Mutational analysis of a nanobody designed against a LuxR-type protein

The target was an HTH luxR-type domain-containing protein from Cytophagales.

Target sequence: MHTLNNLSPQEKKILQLISLGFKSKQIAEKLFISTHTVKNHKSNICIKLNFKTTAELNFYAFSNAALLQDLGGADTYLSG

Starting nanobody, numbered sequentially along its chain: QVQLQESGGGLVQAGGSLRLSCAASGRTSSIVSNGWFRQAPGKEREFVAAISRSGGRKYDADSVKGRFAISRDNAKNTVYLQMNSLKPEDTAVYYCAAMVTRRRGGEEYFSLYWGQGTQVTVSS

Co-folded model of the target and the binder:
Amino acid sequence: MHTLNNLSPQEKKILQLISLGFKSKQIAEKLFISTHTVKNHKSNICIKLNFKTTAELNFYAFSNAALLQDLGGADTYLSG
Amino acid sequence: QVQLQESGGGLVQAGGSLRLSCAASGRTSSIVSNGWFRQAPGKEREFVAAISRSGGRKYDADSVKGRFAISRDNAKNTVYLQMNSLKPEDTAVYYCAAMVTRRRGGEEYFSLYWGQGTQVTVSS
Repeated sequence: MHTLNNLSPQEKKILQLISLGFKSKQIAEKLFISTHTVKNHKSNICIKLNFKTTAELNFYAFSNAALLQDLGGADTYLSG
Repeated sequence: QVQLQESGGGLVQAGGSLRLSCAASGRTSSIVSNGWFRQAPGKEREFVAAISRSGGRKYDADSVKGRFAISRDNAKNTVYLQMNSLKPEDTAVYYCAAMVTRRRGGEEYFSLYWGQGTQVTVSS
């Protein structure tokens, strides 16, 4: 059983963007960081939430989209 | 506290169809979404399709879009994967998944449950 409290602010923001359907390249563009950096953050989120793969992370984000939209007033990129 | 049982796998010729079933038991009311994943030998487990509890939200991997369809029957606590136009690259062990979320102390907790897998083999 795992919670989101262990994630950094950037990790929460990335997870929120995943739940909105954005891929690593799109996330990198929105956050003004490299795709490599996004993939490293995804790996760290997987470690913290005990997922073996980013596919499991994506499934979690899909499953909890409403919760992730409520994360601490994080910036949203719903309007482009 | 959630158990998942896949069925419907087997050997099929390329171009053929199969329907996989995933029966859920236990605390099924806590499931917020279901999914199908697959794993070919020597590869990591990959996402295939997901469906929300209500069935109102669905998502398919690009590699199966237009060929596979996820659905659910909540009265039977069962999720299905209709697989059409099968290709040899679809050969894998297919796993049913359930995401469970609980609220405790104002926080949400989650658990990911897996079935034991069912083999799908597509011959050329």

All structures and changes in binding described here were computed predictions rather than experimental observations.

The starting nanobody served as the template, the best design so far, on which each mutant was built and against which it was judged. With leucine in place of Ala97 in CDR3, interaction with the target was predicted to be disfavoured. Both side chains lay against target Phe59, but the mutant lost the hydrogen bond from binder Thr101 to target Asn64. The larger residue may have displaced the loop without finding a new partner.

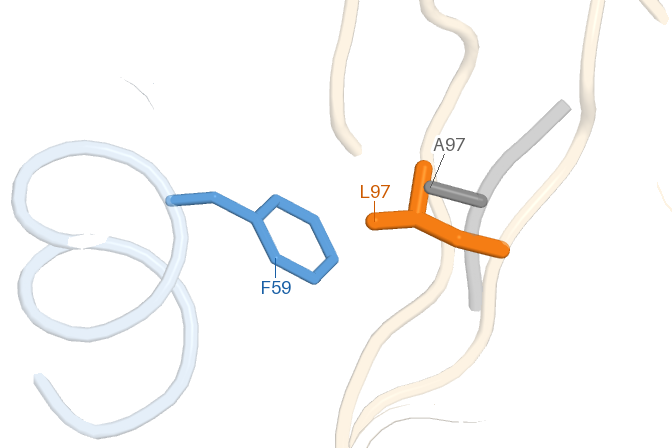
Leucine in place of Ala97 beside target Phe59, with the old side chain gray, the new one orange and the target blue. Here and below, any dashes link polar atoms that lie close in one sampled model; the text goes by what most predictions agree on, which may be fewer bonds.

A CDR3 mutant with arginine in place of Ala97, asparagine in place of Glu108 and proline in place of Tyr109 was a far weaker predicted binder than the template. The original residues had touched target Phe59, Leu67, and Met1 and Thr3, respectively, whereas the mutant could not be placed reliably. A bulky charge beside Phe59 or a proline constraining the loop could have been responsible.

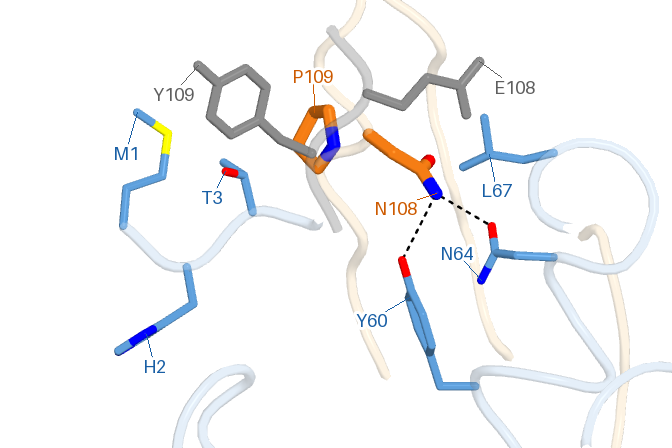
Asparagine in place of Glu108 and proline in place of Tyr109, near target Met1, Thr3 and Leu67.

With isoleucine in place of Val32 in CDR1, and threonine in place of Ala50 and valine in place of Ile51 in CDR2, modelled binding moved downward. Thr50 kept alanine's contacts with target Phe59 and Phe62, while the other two positions remained marginal at most. Binder Ser33 and Arg57 lost their packing against target Phe62, and binder Phe37 against target Glu56, suggesting a looser fit despite a new contact from binder Phe47 to Phe62.

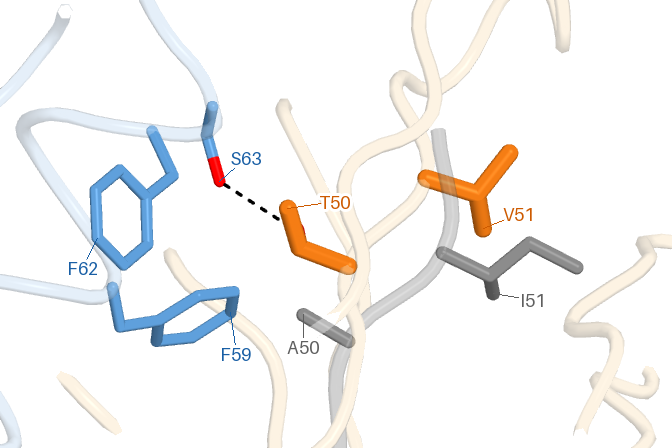
Threonine in place of Ala50 and valine in place of Ile51, with target Phe59, Phe62 and Ser63.

The next mutant carried lysine in place of Arg57 in CDR2; predicted binding was preserved. Lysine still rested against target Phe62 but lacked arginine's hydrogen bond to its backbone, so that bond appeared dispensable. As with every tie, the template was retained.

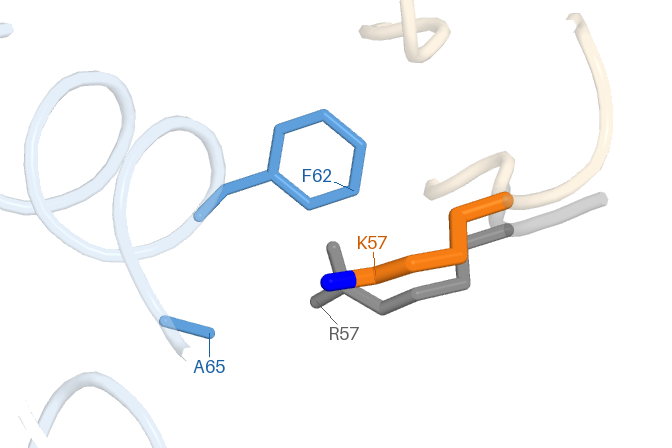
Lysine in place of Arg57, with target Phe62 and Ala65.

For arginine in place of Gly35, asparagine in place of Tyr59 and alanine in place of Phe110, one in each CDR, computed affinity was far lower than the template's. No dependable binding arrangement emerged. Gly35 had grazed target Phe59, where arginine may have lacked room. The other mutations removed aromatic rings that had met target Phe62 (from binder Tyr59) and target His2, Leu49, Phe51 and Tyr60 (from Phe110), so lost packing was also plausible.

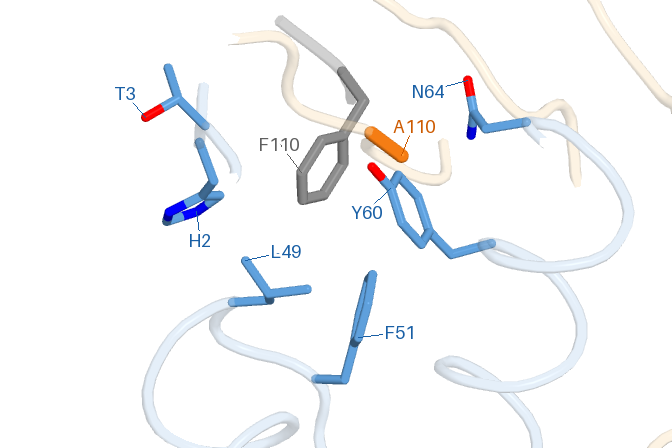
Alanine in place of Phe110, overlaid on the template's pose near target His2, Leu49, Phe51 and Tyr60.

With aspartate in place of Gly35, proline in place of Ser52 and phenylalanine in place of Tyr59, interaction was predicted to be strongly disfavoured. The mutant's position on the target was uncertain. Aspartate may have buried a charge near target Phe59, and proline may have distorted CDR2 where serine had skimmed target Phe62. Removing the tyrosine hydroxyl also ruled out its hydrogen bond to target Lys23.

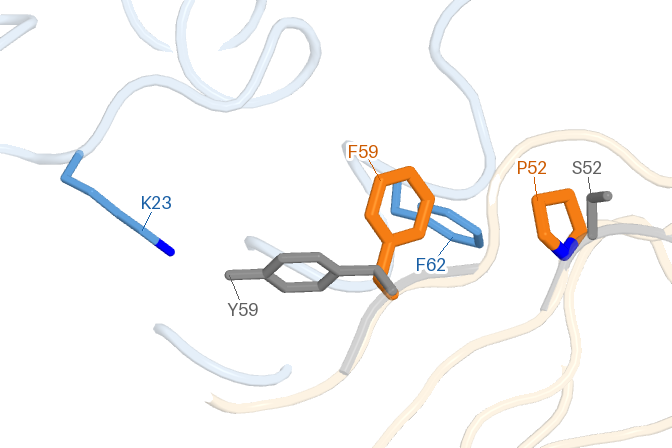
Phenylalanine in place of Tyr59 and proline in place of Ser52, overlaid on the template's pose with target Lys23 and Phe62.

The mutant with tryptophan in place of Arg57, tyrosine in place of Glu108 and phenylalanine in place of Tyr109 was predicted to bind about as effectively as the template. Trp57 lay against target Phe62 and Ser63 without arginine's hydrogen bond. Tyr108 kept the contact with target Leu67 and added a backbone hydrogen bond to Thr3, while Phe109 stayed on Met1 and Thr3. Binder Ser33 and Ala50 lost their packing against Phe62, so gains and losses may have cancelled.

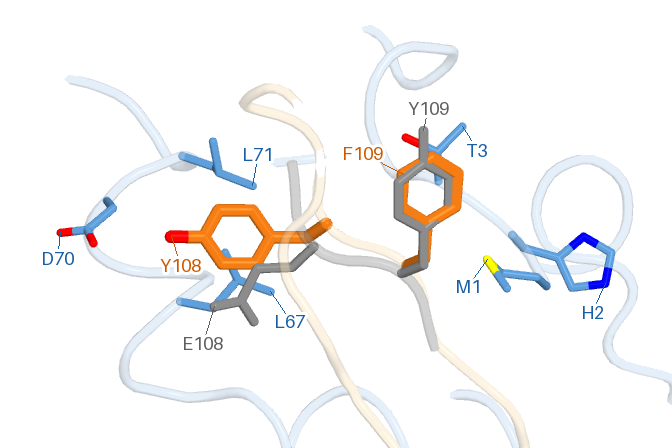
Tyrosine in place of Glu108 and phenylalanine in place of Tyr109, near target Met1, Thr3 and Leu67.

With leucine in place of both Ala50 and Arg57, and methionine in place of Phe110, modelled binding moved neither up nor down appreciably. The nanobody nevertheless shifted. Leu50 remained on target Phe59 and Phe62, but Leu57 moved to Ala65, Ala66 and Gln69, and Met110 kept only Tyr60 of the former partners while reaching Ser63, Asn64 and Leu67. Hydrogen bonds to target Asn5 and Asn64 disappeared and one to Asp70 formed, apparently an even exchange overall.

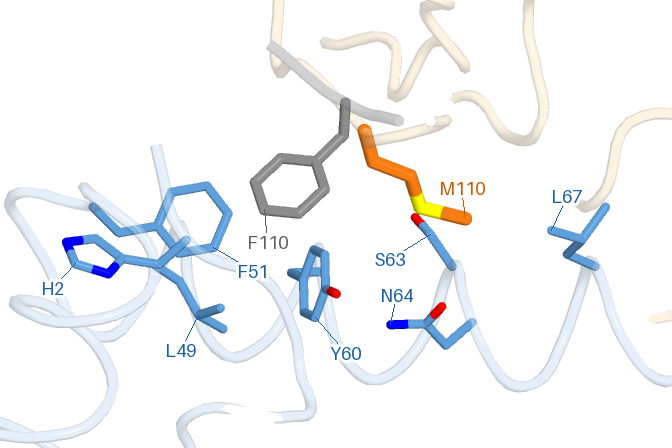
Methionine in place of Phe110, among target His2, Phe51, Tyr60, Ser63, Asn64 and Leu67.

Another CDR3 mutant had methionine in place of Glu108, tryptophan in place of Ser111 and histidine in place of Leu112; predicted binding was greatly diminished. No reliable complex was obtained. Leu112 had sat among target Phe51, Glu56 and Phe59, a largely aromatic site that may have suited polar histidine poorly. Tryptophan also added considerable bulk where serine had only brushed target Met1, and the effects could not be separated.

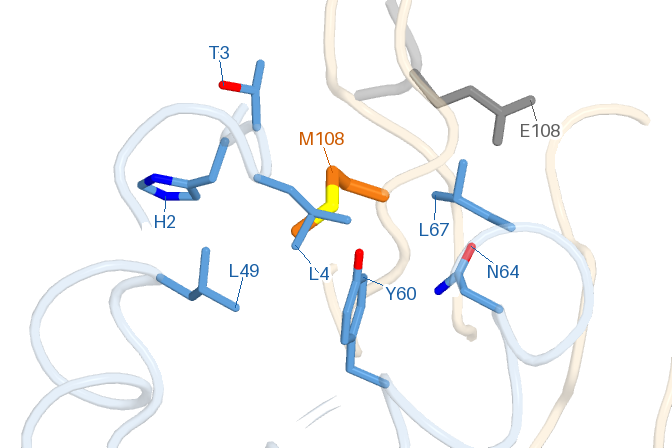
Methionine in place of Glu108, overlaid on the template's pose near target Tyr60, Asn64 and Leu67.

For phenylalanine in place of Tyr109 alone, computed affinity was similar to the template's. The ring stayed against target Met1 but no longer packed against Thr3, suggesting that neither that contact nor the hydroxyl contributed much.

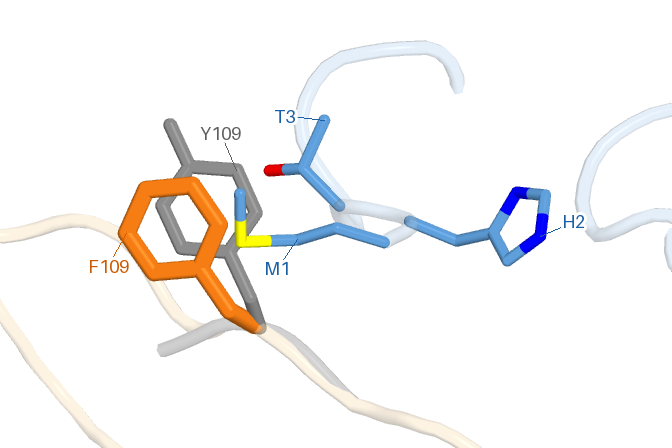
Phenylalanine in place of Tyr109, with target Met1, His2 and Thr3.

With arginine in place of Tyr109, the predicted interaction was essentially unaffected. Arginine likewise kept target Met1 and lost Thr3. Its long aliphatic stem presumably served as well as a ring against the target's N-terminus.

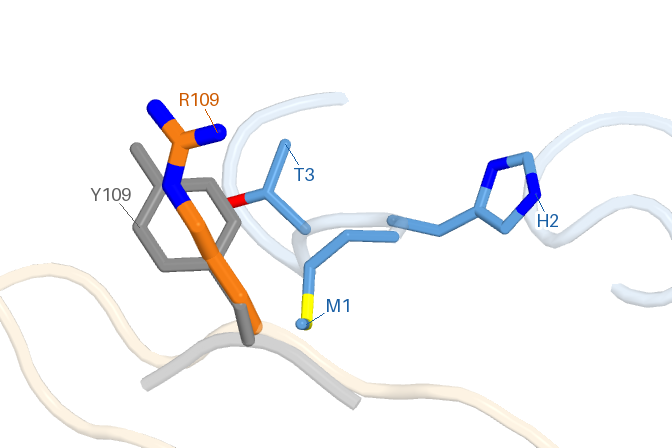
Arginine in place of Tyr109, with target Met1, His2 and Thr3.

The mutant with only tyrosine in place of Glu108 was a stronger predicted binder and became the template. Both residues contacted target Leu67, but an aromatic ring probably complemented that nonpolar side chain better than a charged glutamate did. The same mutation had brought no net gain alongside Trp57 and Phe109, which suggested that those companions had masked its benefit.

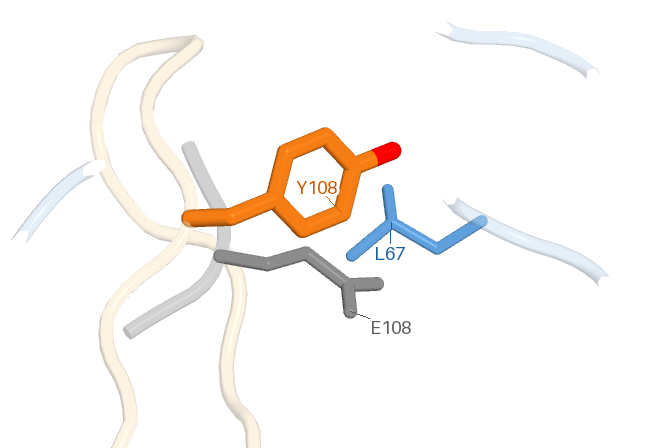
Tyrosine in place of Glu108, beside target Leu67.

With glutamate in place of Ser33, arginine in place of Lys58 and methionine in place of Leu112, modelled binding moved sharply downward from the new template. The mutant had no well-defined placement. Ser33 in CDR1 had fitted against target Phe59, Phe62 and Ser63, where a longer, charged residue would probably have been costly to bury. Binder Lys58 had been peripheral, but altered packing at position 112 could also have contributed.

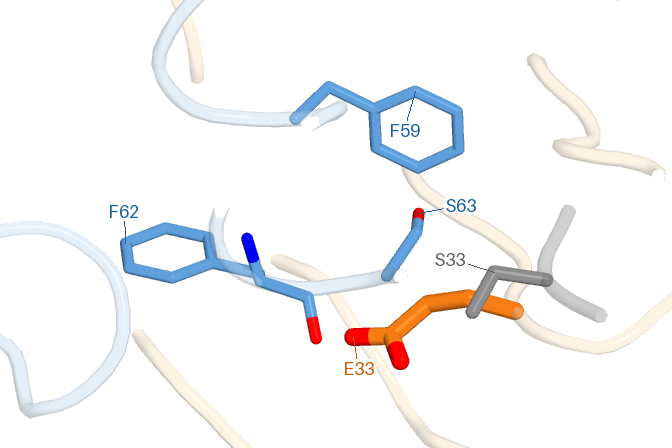
Glutamate in place of Ser33, with target Phe59, Phe62 and Ser63.

A further mutant carried aspartate in place of Ser33, histidine in place of Arg57 and glutamine in place of Tyr108; predicted binding was greatly diminished. Again the complex could not be modelled with confidence. The result was consistent with an acid at position 33 suiting the target's phenylalanines poorly, although this mutant also gave up the ring against target Leu67 and the arginine against Phe62.

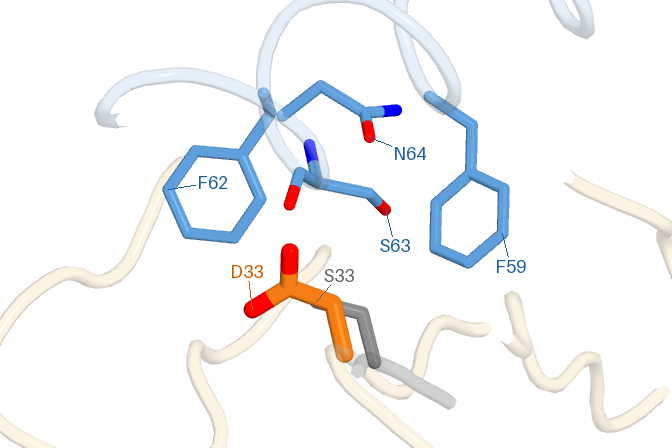
Aspartate in place of Ser33, with target Phe59, Phe62, Ser63 and Asn64.

For tyrosine in place of Val32, arginine in place of Thr101 and isoleucine in place of Leu112, computed affinity was higher, and all three entered the template. Tyr32 and Arg101 only grazed the target's C-terminus, giving up packing against Ser63 and a hydrogen bond to Asn64, respectively. Ile112 kept leucine's partners. Framework Phe47 newly met target Ala55, Asn58 and Phe59, while CDR3 lost packing against target Thr3 and Asn5. Closer seating of the framework may have explained the gain, but no single mutation could be credited.

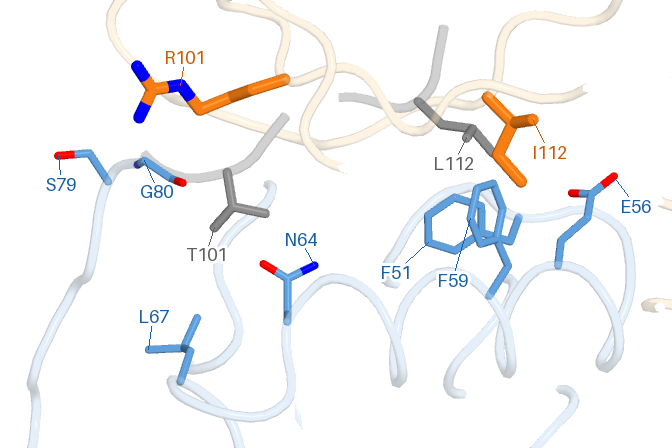
Isoleucine in place of Leu112 and arginine in place of Thr101, with target Phe51, Glu56, Phe59, Asn64, Ser79 and Gly80.

With threonine in place of Lys58 in CDR2, the predicted interaction was essentially unaffected. Both residues made only glancing contact with target Phe62, so the length and charge of this side chain apparently mattered little.

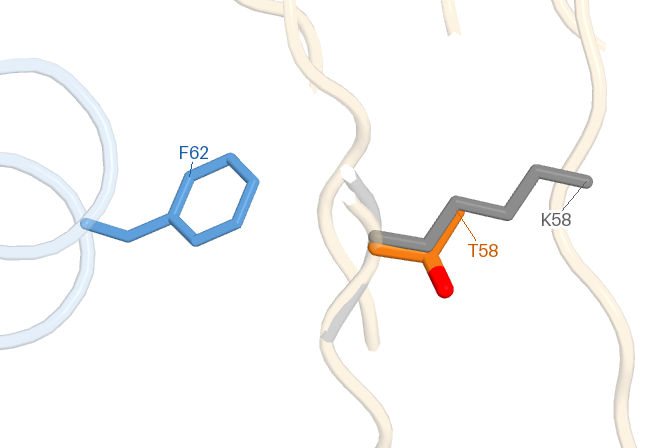
Threonine in place of Lys58, near target Phe62.

The mutant with isoleucine in place of Tyr32, threonine in place of Ser52 and histidine in place of Phe110 was a stronger predicted binder and replaced the template. Ile32 settled against target Ser63, and Thr52, with its extra methyl group, against Phe62. Phe110 had by then rested on target Tyr60 and Asn64; histidine kept both contacts and added a hydrogen bond to Asn64. Binder Arg101 also bonded to Asn64, and Ser33 gained packing against target Phe59. Closer packing and polar pairing may both have helped.

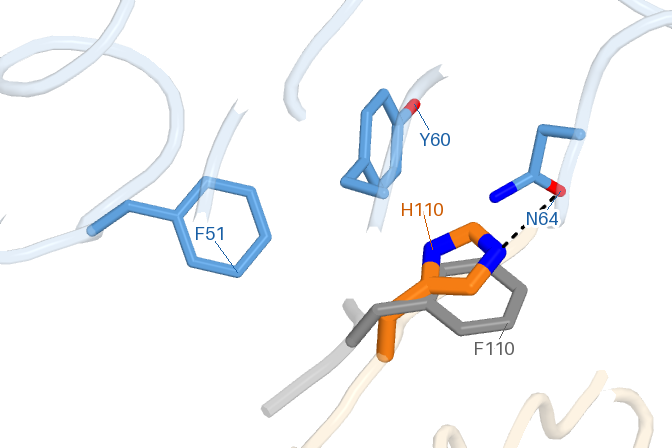
Histidine in place of Phe110, with target Phe51, Tyr60 and Asn64.

With serine in place of Thr52, glycine in place of Met99 and phenylalanine in place of His110, modelled binding stayed about level. Ser52 and Ser33 no longer packed against target Phe62, and Gly99 in CDR3 merely brushed Phe59, where methionine had covered Phe59, Tyr60 and Ser63. Phe110 lacked the bond to target Asn64 but reached those same three residues and Phe51, possibly compensating for the missing methionine. The template was kept.

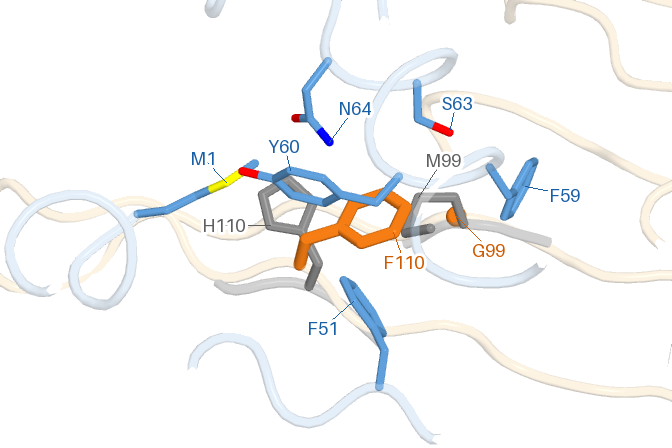
Phenylalanine in place of His110 and glycine in place of Met99, with target Phe51, Phe59, Tyr60, Ser63 and Asn64.

The best design overall thus differed from the start by Ile32, Thr52, Arg101, Tyr108, His110 and Ile112. It had a confidently modelled interface and was predicted to bind far better than the starting nanobody.

Final sequence: QVQLQESGGGLVQAGGSLRLSCAASGRTSSIISNGWFRQAPGKEREFVAAITRSGGRKYDADSVKGRFAISRDNAKNTVYLQMNSLKPEDTAVYYCAAMVRRRRGGEYYHSIYWGQGTQVTVSS

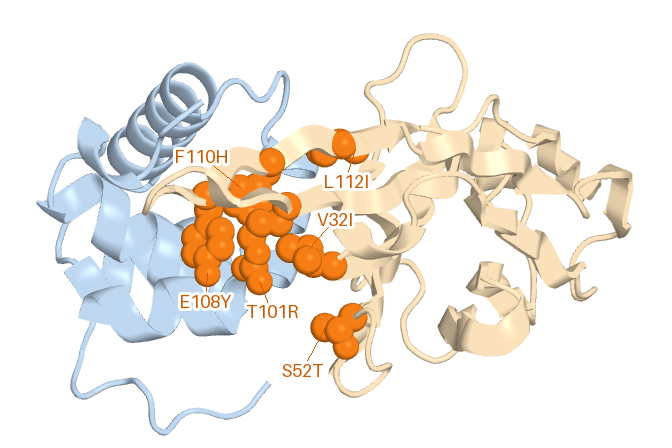
The final complex, with the target pale blue, the binder pale orange and side chains that differ from the start as orange spheres.

Taken together, the predictions favoured a binder that covered the target's helical face around Phe59 and Phe62 with closely fitting, mostly uncharged residues. These were small side chains at binder positions 33, 50 and 97, supported by Thr52, Met99, the aromatic Phe37, Phe47 and Tyr59, and a branched aliphatic residue at 112. Tyrosine at 108, against target Leu67, was the only gain isolated by a single mutation. Hydrogen bonding from binder positions 101 and 110 to target Asn64, and packing of Ile32 against target Ser63, were favoured only as parts of combinations, while binder positions 57, 58 and 109 tolerated substitution. The predictions argued against added bulk at 97 and, less directly because other mutations accompanied them, against charge at 33 or 35, proline at 52 or 109, alanine at 110 and histidine at 112.